# Side-chain replacements in a nanobody against a DUF3168 protein

The target was a DUF3168 domain-containing protein from Brevundimonas.

Target sequence: MASAAPSYALADDPRRSQGHPEGHRLMSDPALALQDAIEATLTAYAPLQAIGTAGKVVIHTMSAPNGAAFPYVVIGEDQVLDDSTECLDGSEVYSTVHCWARASDDPENSRRETKAMAAAIRQALKTITVPGFDVVLIEFDSARHLTAADGLTAHAVLTFRLLLDPV

Starting nanobody, numbered sequentially rather than by an antibody scheme: QGQLVESGGGLVQPGGSLRLSCADAGDNFDQYAVAWYRQAPGKERELVARILIDGTTKYADFVKGRFTISRDNAKSTLYLQMNSLKPEDTAMYYCARPDLERPGEDYWGQGTRVTVSA

Here is the predicted structure of the unmutated complex.
Amino acid sequence: MASAAPSYALADDPRRSQGHPEGHRLMSDPALALQDAIEATLTAYAPLQAIGTAGKVVIHTMSAPNGAAFPYVVIGEDQVLDDSTECLDGSEVYSTVHCWARASDDPENSRRETKAMAAAIRQALKTITVPGFDVVLIEFDSARHLTAADGLTAHAVLTFRLLLDPV
Amino acid sequence: QGQLVESGGGLVQPGGSLRLSCADAGDNFDQYAVAWYRQAPGKERELVARILIDGTTKYADFVKGRFTISRDNAKSTLYLQMNSLKPEDTAMYYCARPDLERPGEDYWGQGTRVTVSA
């Protein structure tokens, strides 16, 4: 007997909806949904934004443009780990968030800024919501604090581990 | 890795109430969703209620307002208030959280028995 099952597999082809007008839900990629949610959450989080020049910390994805104004955040590459057990619904995602700061000619202030940004980001993400997913776990995994080759720019790399179940 | 310890089960008559507690000995309680499951003899475990990190609650259809899940992150404790109990609610009740070392798996407590009988 033919299965009625695969209503969601073709969400990226607009012509597929011609034969089925009912509202098949689109399944988002968990890494993309998480990236968008982090960007929206950090953009809206006043304690992070208050650290920025003129009250603004721009959130970039994957990379910042040349000449991006400090301080800024880059949401880095995610690593989605497939569940190798019989659990069919969940995804484990490691996501990186990068803070960049340069406080004029004082490298100590640059490091203070990235540490303040890191603390604000950790607080902001504690109760993150990700559209299309239940956040089953969020764990702050690690932070690395670096100074760039110019001796003035501070760089923090935060890694978060999440478990996401589709709703 | 904290151990989960359920308590508050017992024998109660139909229409009665019980409050279950689940104490988490670990330091990470505020980082994960927690849930109550139940298992009657010879049946599969089934979700009763879940409370997410942001406090959002979800209930199985059979609960229909009779049970209330809550969490107290300061005490690292999960609760289930069960009212209007029915004989069909007789089961072992378990709290569960994500297993921090095995993604996609749950970590379970030992369970507390609830018996609803005339």
């Amino acid at each position: 007997m033919a299965s009625a099952a695969p209503s969601y597999a073709l969400a990226d082809d607009p012509r597929r909806s011609q034969g089925h007008p009912e509202g098949h839900r689109l399944m988002s990629d968990p890494a993309l949904a998480l990236q968008d949610a982090i960007e929206a959450t950090l953009t809206a989080y006043a304690p992070l934004q208050a650290i920025g020049t003129a009250g603004k910390v721009v959130i970039h994805t994957m990379s910042a443009p040349n000449g991006a104004a400090f301080p800024y955040v880059v949401i880095g590459e995610d690593q989605v780990l497939d569940d190798s057990t019989e659990c069919l619904d969940g995804s484990e995602v490691y996501s990186t968030v990068h803070c960049w700061a340069r406080a004029s000619d004082d490298p100590e202030n640059s490091r203070r800024e990235t540490k303040a940004m890191a603390a604000a980001i950790r607080q902001a993400l504690k109760t993150i919501t990700v559209p299309g997913f239940d956040v089953v776990l969020i764990e702050f995994d690690s932070a690395r604090h670096l100074t760039a080759a110019d001796g003035l720019t501070a760089h923090a790399v935060l890694t978060f581990r999440l478990l996401l179940d589709p709703v | 890795q904290g151990q989960l310890v359920e308590s508050g089960g017992g024998l109660v008559q139909p229409g009665g109430s019980l409050r279950l507690s689940c104490a988490d000995a670990g330091d990470n309680f505020d980082q994960y969703a927690v849930a109550w499951y139940r298992q009657a003899p010879g049946k599969e475990r089934e979700l009763v209620a879940r409370i997410l990190i942001d406090g959002t609650t979800k209930y199985a259809d059979f609960v229909k307002g009779r049970f209330t899940i809550s969490r107290d992150n300061a005490k690292s404790t999960l609760y289930l208030q069960m009212n209007s109990l029915k004989p069909e609610d007789t089961a072992m009740y378990y709290c569960a959280r994500p297993d921090l070392e095995r993604p996609g798996e749950d970590y379970w407590g030992q369970g507390t028995r609830v018996t609803v009988s005339a």

All structures and binding effects described here came from computation, and none was measured.

## 1. G104H

The first mutant put histidine in place of Gly104 in CDR3. The starting nanobody could not be placed reliably on the target, so the glycine had no assignable contacts. The calculation favored the replacement, and it became the running best. The nanobody now had a defined pose, with His104 against target Cys87 and Ser91. The ring may have supplied contact surface, or losing glycine may have stiffened the loop.

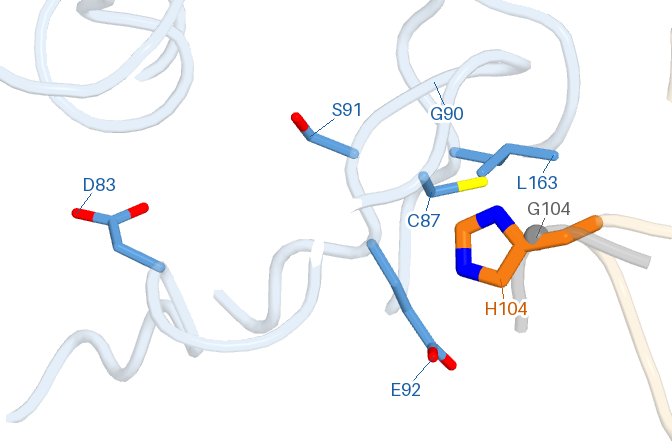
G104H, with the old residue gray, the new one orange and target residues, including Cys87 and Ser91, blue. In every panel, a dashed line is a polar contact in that particular model; some don't hold up in repeat predictions, and the text doesn't count them.

## 2. A33E/H104I

Ala33 in CDR1 lay against target Val136 and shared a backbone hydrogen bond with it, while His104 touched target Cys87 and Ser91. Changing them to glutamate and isoleucine brought a large predicted loss, and no dependable pose remained. A charged group probably fitted poorly beside the valine, though either replacement could have been responsible.

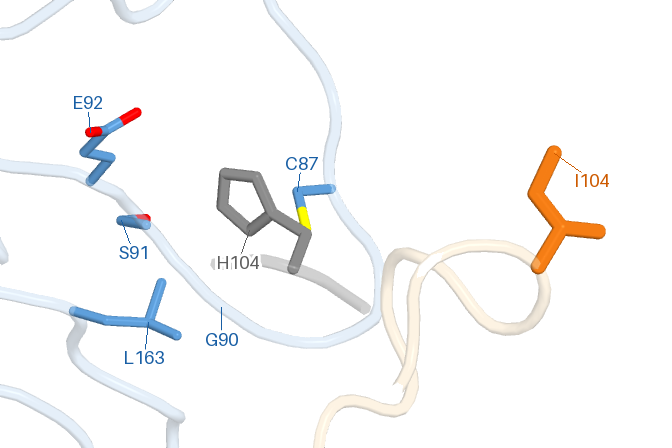
H104I overlaid on the earlier pose, near target Cys87, Ser91 and Glu92.

## 3. D54Y/P103A

Tyrosine replaced CDR2 Asp54, which rested on target Thr129, and alanine replaced CDR3 Pro103, which met target Leu163. This mutant came out far behind the running best in the prediction. Its placement became uncertain, perhaps because tyrosine crowded the target loop or because alanine gave up proline's rigidity and nonpolar contact.

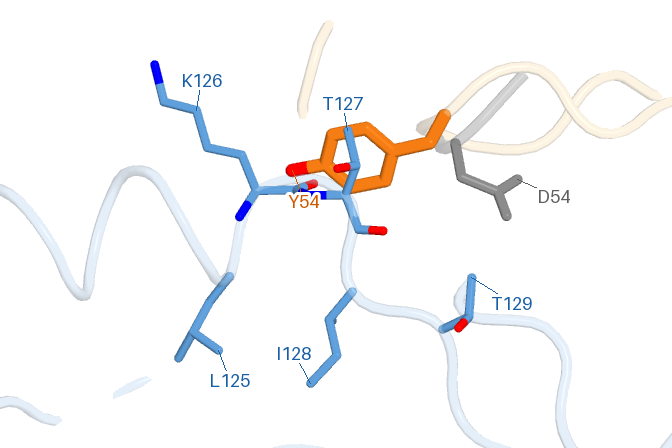
D54Y overlaid on the earlier pose, beside target Thr127, Ile128 and Thr129.

## 4. R50G

Arg50 in CDR2, which formed a salt bridge with target Asp165, was cut back to glycine. Predicted affinity was much lower, and the model no longer settled on a binding mode. The charge pair was probably an anchor, although glycine could also have loosened the nanobody's own strand.

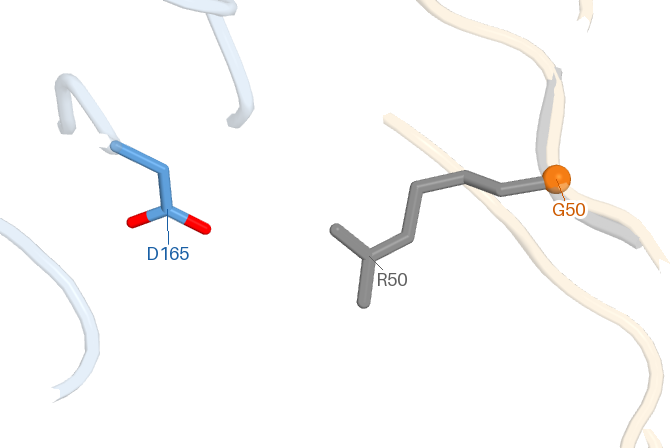
R50G overlaid on the earlier pose, with target Asp165.

## 5. D30G/Y32K

In CDR1, Asp30 grazed target Lys126 and Tyr32 leaned on target Leu137. Replacing them with glycine and lysine was disfavored by the calculation, and the new contacts could not be assigned. Lysine may have covered the leucine less well than an aromatic ring, and the added net positive charge may have been unwelcome near Lys126.

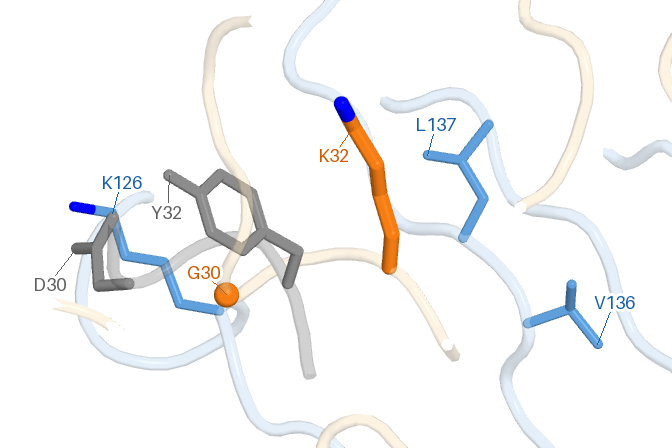
D30G and Y32K with target Lys126, Val136 and Leu137.

## 6. I53F

Phenylalanine took the place of CDR2 Ile53, which sat among target Thr127, Val135 and Leu137. The result was far inferior by the score and lacked a reliable pose. Both side chains are hydrophobic, so size or shape was the likelier problem.

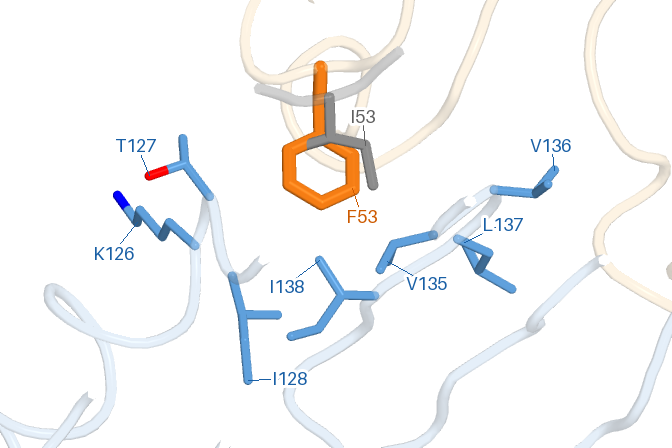
I53F overlaid on the earlier pose, among target Thr127, Val135 and Leu137.

## 7. Q31S/D54S

Serine replaced both Gln31 in CDR1, whose backbone hydrogen-bonded to that of target Ile138, and Asp54, which contacted target Thr129. The prediction was essentially level, so G104H remained the running best. Ser31 kept the backbone bond, which needs no particular side chain, and Ser54 only brushed Thr129. Neither original side chain seemed essential, unless opposing effects canceled.

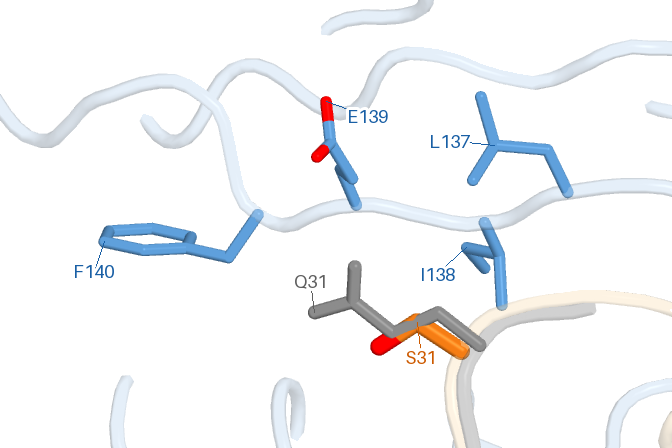
Q31S beside target Leu137, Ile138 and Glu139.

## 8. P103R

Pro103, the CDR3 partner of target Leu163, became arginine. The mutant came out behind in the prediction. Arg103 lay against target Glu92 and formed a salt bridge with it, and the nanobody shifted. The new charge pair apparently did not repay the loss of proline's nonpolar fit or its restraint on the loop.

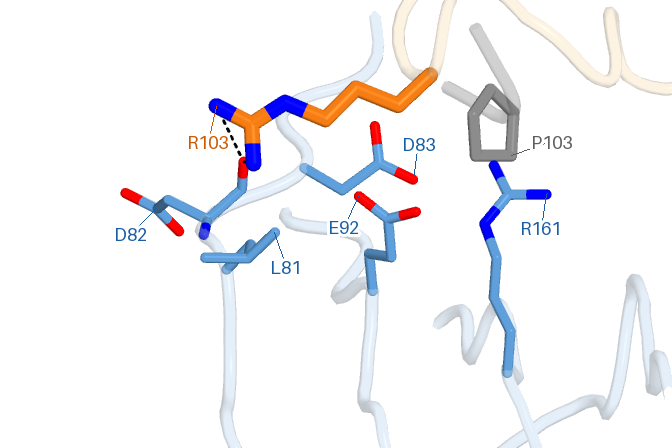
P103R near target Asp82, Glu92 and Arg161, with the earlier nanobody overlaid on the new pose.

## 9. Y32S

Tyr32, whose side chain covered target Leu137, was shortened to serine. The calculation strongly disfavored this change and gave no trustworthy placement. Serine was presumably too small and polar to shield the leucine, which also suggested that losing the ring had contributed in mutant 5.

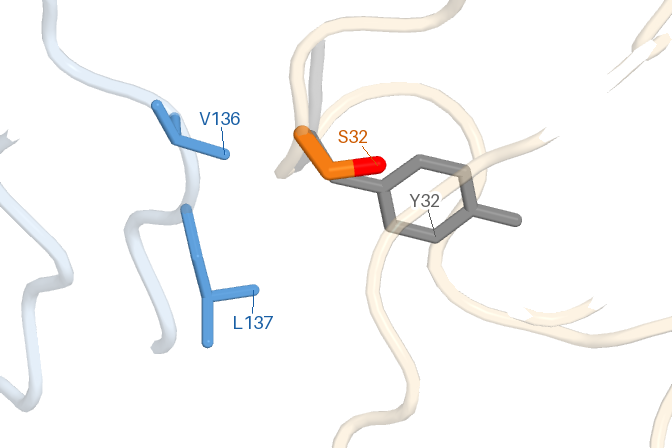
Y32S overlaid on the earlier pose, next to target Val136 and Leu137.

## 10. Y32V/L52R

Valine replaced Tyr32 at its contact with target Leu137, and arginine replaced CDR2 Leu52, which rested against target Asp134. Predicted affinity fell far below that of the running best. With the pose unresolved, there was no evidence that Arg52 paired with the aspartate. Losing Tyr32 could have been enough, so the arginine's own effect stayed unknown.

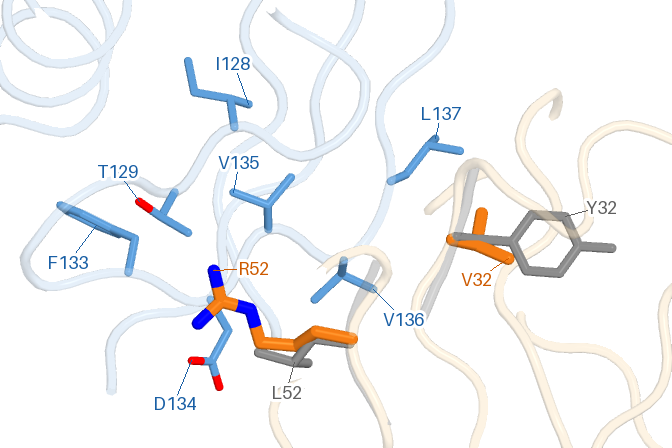
Y32V and L52R overlaid on the earlier pose, with target Asp134 and Leu137.

## 11. I53W

Ile53, in contact with target Thr127, Val135 and Leu137, was exchanged for tryptophan. A large predicted loss followed, and the complex was again poorly defined. Together with I53F, this suggested too little room for an aromatic ring against the target strand.

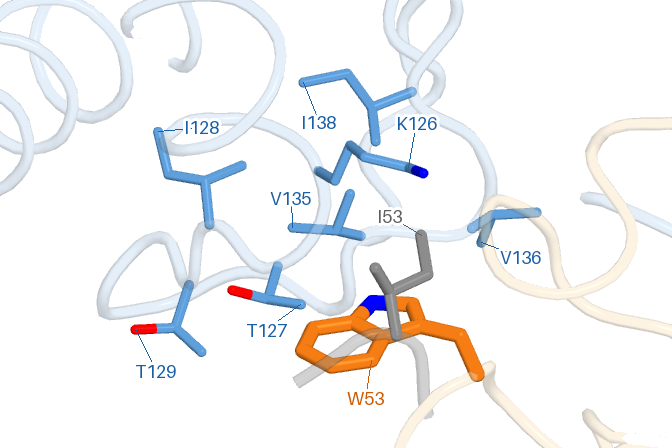
I53W with target Thr127, Val135 and Ile138.

## 12. Q31S/I53P

Serine replaced Gln31, the backbone partner of target Ile138, and proline replaced Ile53 beside target Thr127, Val135 and Leu137. The pair came out ahead in the prediction and joined G104H in the running best.

In a shifted pose, Ser31 kept the backbone bond and added a hydrogen bond to the Ile138 backbone, while Pro53 settled on target Val136 and Ile138. Nanobody Asn28 gained a hydrogen bond to target Glu139, Asp30 a salt bridge with target Lys126, and framework Tyr37 a contact with target Ala11. Nanobody Pro98 left target Val136.

Compact proline may have let both loops seat better along the strand. Q31S had brought no gain in mutant 7, which hinted at proline or the combination, but neither replacement was tested alone.

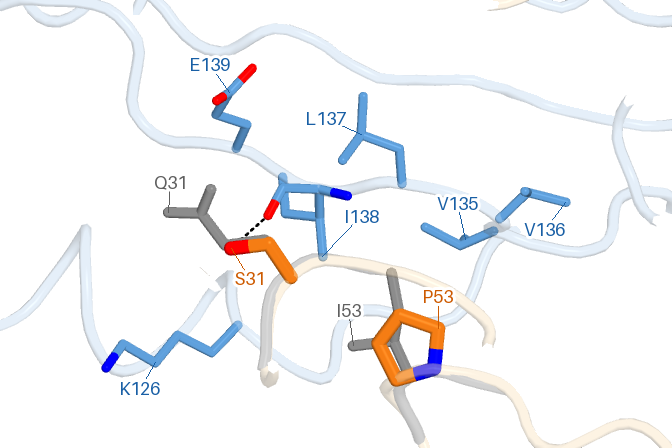
Q31S and I53P along target Val136, Leu137 and Ile138, with the earlier nanobody overlaid on the new pose.

## 13. D54S

Asp54, now against target Thr127 and Thr129, was changed to serine. Predicted affinity was higher, and the replacement was carried into the running best. Ser54 only skimmed target Thr127, Ile128 and Thr129, the pose moved, and nanobody Tyr37 lost target Ala11. A small neutral residue may have been easier to accommodate beside this loop than a carboxylate, which is costly to strip of water. The same replacement had shown no benefit in mutant 7, so its value seemed to depend on Pro53.

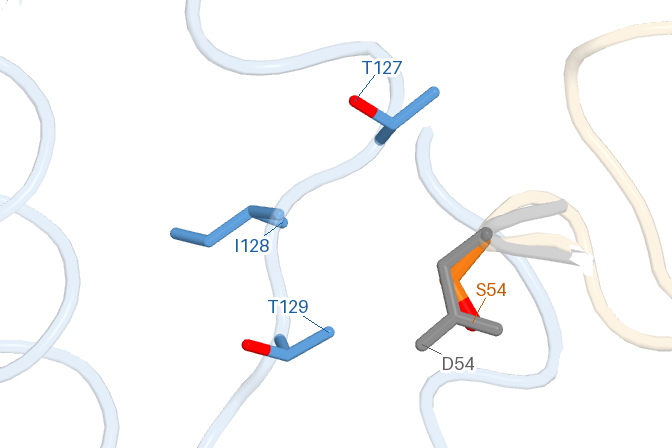
D54S beside target Thr127, Ile128 and Thr129.

## 14. S54T

Ser54, in light contact with the target loop from Thr127 to Thr129, became threonine. This proved far inferior by the score. Thr54 pressed on Thr127 and the nanobody moved, bringing its Pro98 onto target Leu163 but breaking the bridge from its Asp30 to target Lys126. The extra methyl group may have levered the nanobody out of a better arrangement.

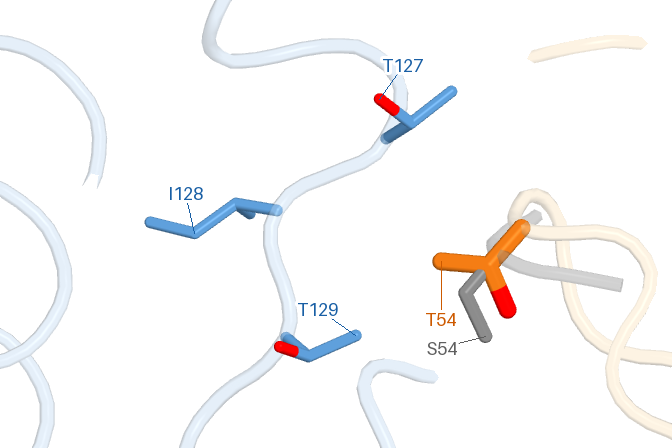
S54T beside target Thr127, Ile128 and Thr129.

## 15. S31F/H104G

Phenylalanine replaced Ser31, which hydrogen-bonded to target Ile138, and glycine returned in place of His104, by now only grazing target Asp82 and Glu92. The calculation strongly disfavored the pair. Phe31 kept the bond between backbones and touched target Glu139, but lacked serine's additional hydrogen bond. Gly104 made no lasting contact, and nanobody Pro103 left target Leu163 as the pose shifted. The missing bond, a more flexible CDR3 or both could have caused the loss.

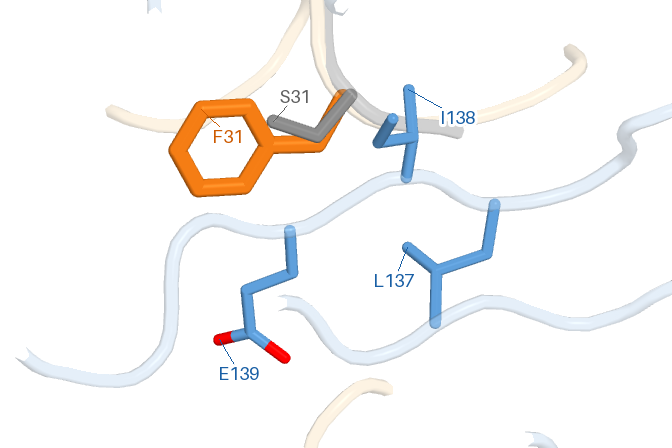
S31F with target Leu137, Ile138 and Glu139.

## The overall best and what the target favors

The best design was Q31S/I53P/D54S/G104H, from mutant 13. It came out far ahead of the start in the prediction, with a confidently modelled interface.

Final sequence: QGQLVESGGGLVQPGGSLRLSCADAGDNFDSYAVAWYRQAPGKERELVARILPSGTTKYADFVKGRFTISRDNAKSTLYLQMNSLKPEDTAMYYCARPDLERPHEDYWGQGTRVTVSA

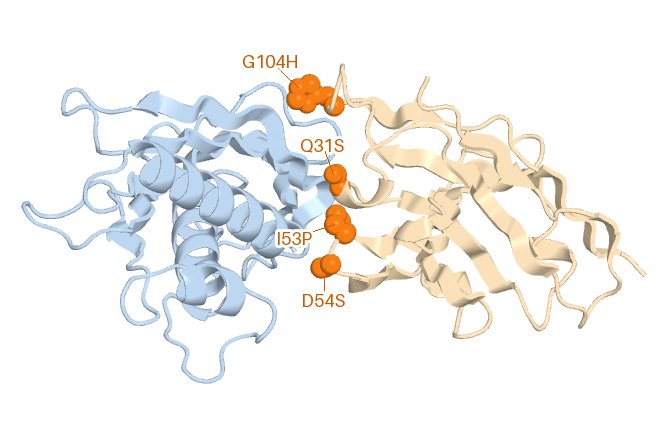
The final complex, with the target pale blue, the nanobody pale orange and the side chains changed from the start as orange spheres.

The predictions favored a binder that paired its CDR1 backbone with a target strand, through Ser31 to target Ile138 and Ala33 to target Val136. Nonpolar contacts supported this pairing: aromatic Tyr32 on target Leu137, compact Pro53 on target Ile138, and Pro103 on target Arg161 and Leu163. Complementary charges completed it, with Asp30 bridging to target Lys126 and Arg50 to target Asp134 and Asp165. Leu52 also rested on target Asp134, and the Leu100 backbone hydrogen-bonded to target Arg161, though neither was tested in isolation.

Alongside Pro53, the calculation preferred small, unbranched serine at nanobody position 54. It also preferred histidine to glycine at 104, although the final contacts did not explain why. The replacements to avoid, by these predictions, were aromatics at 53, threonine at 54, and any that removed Tyr32, Arg50 or Pro103, even in exchange for a new salt bridge.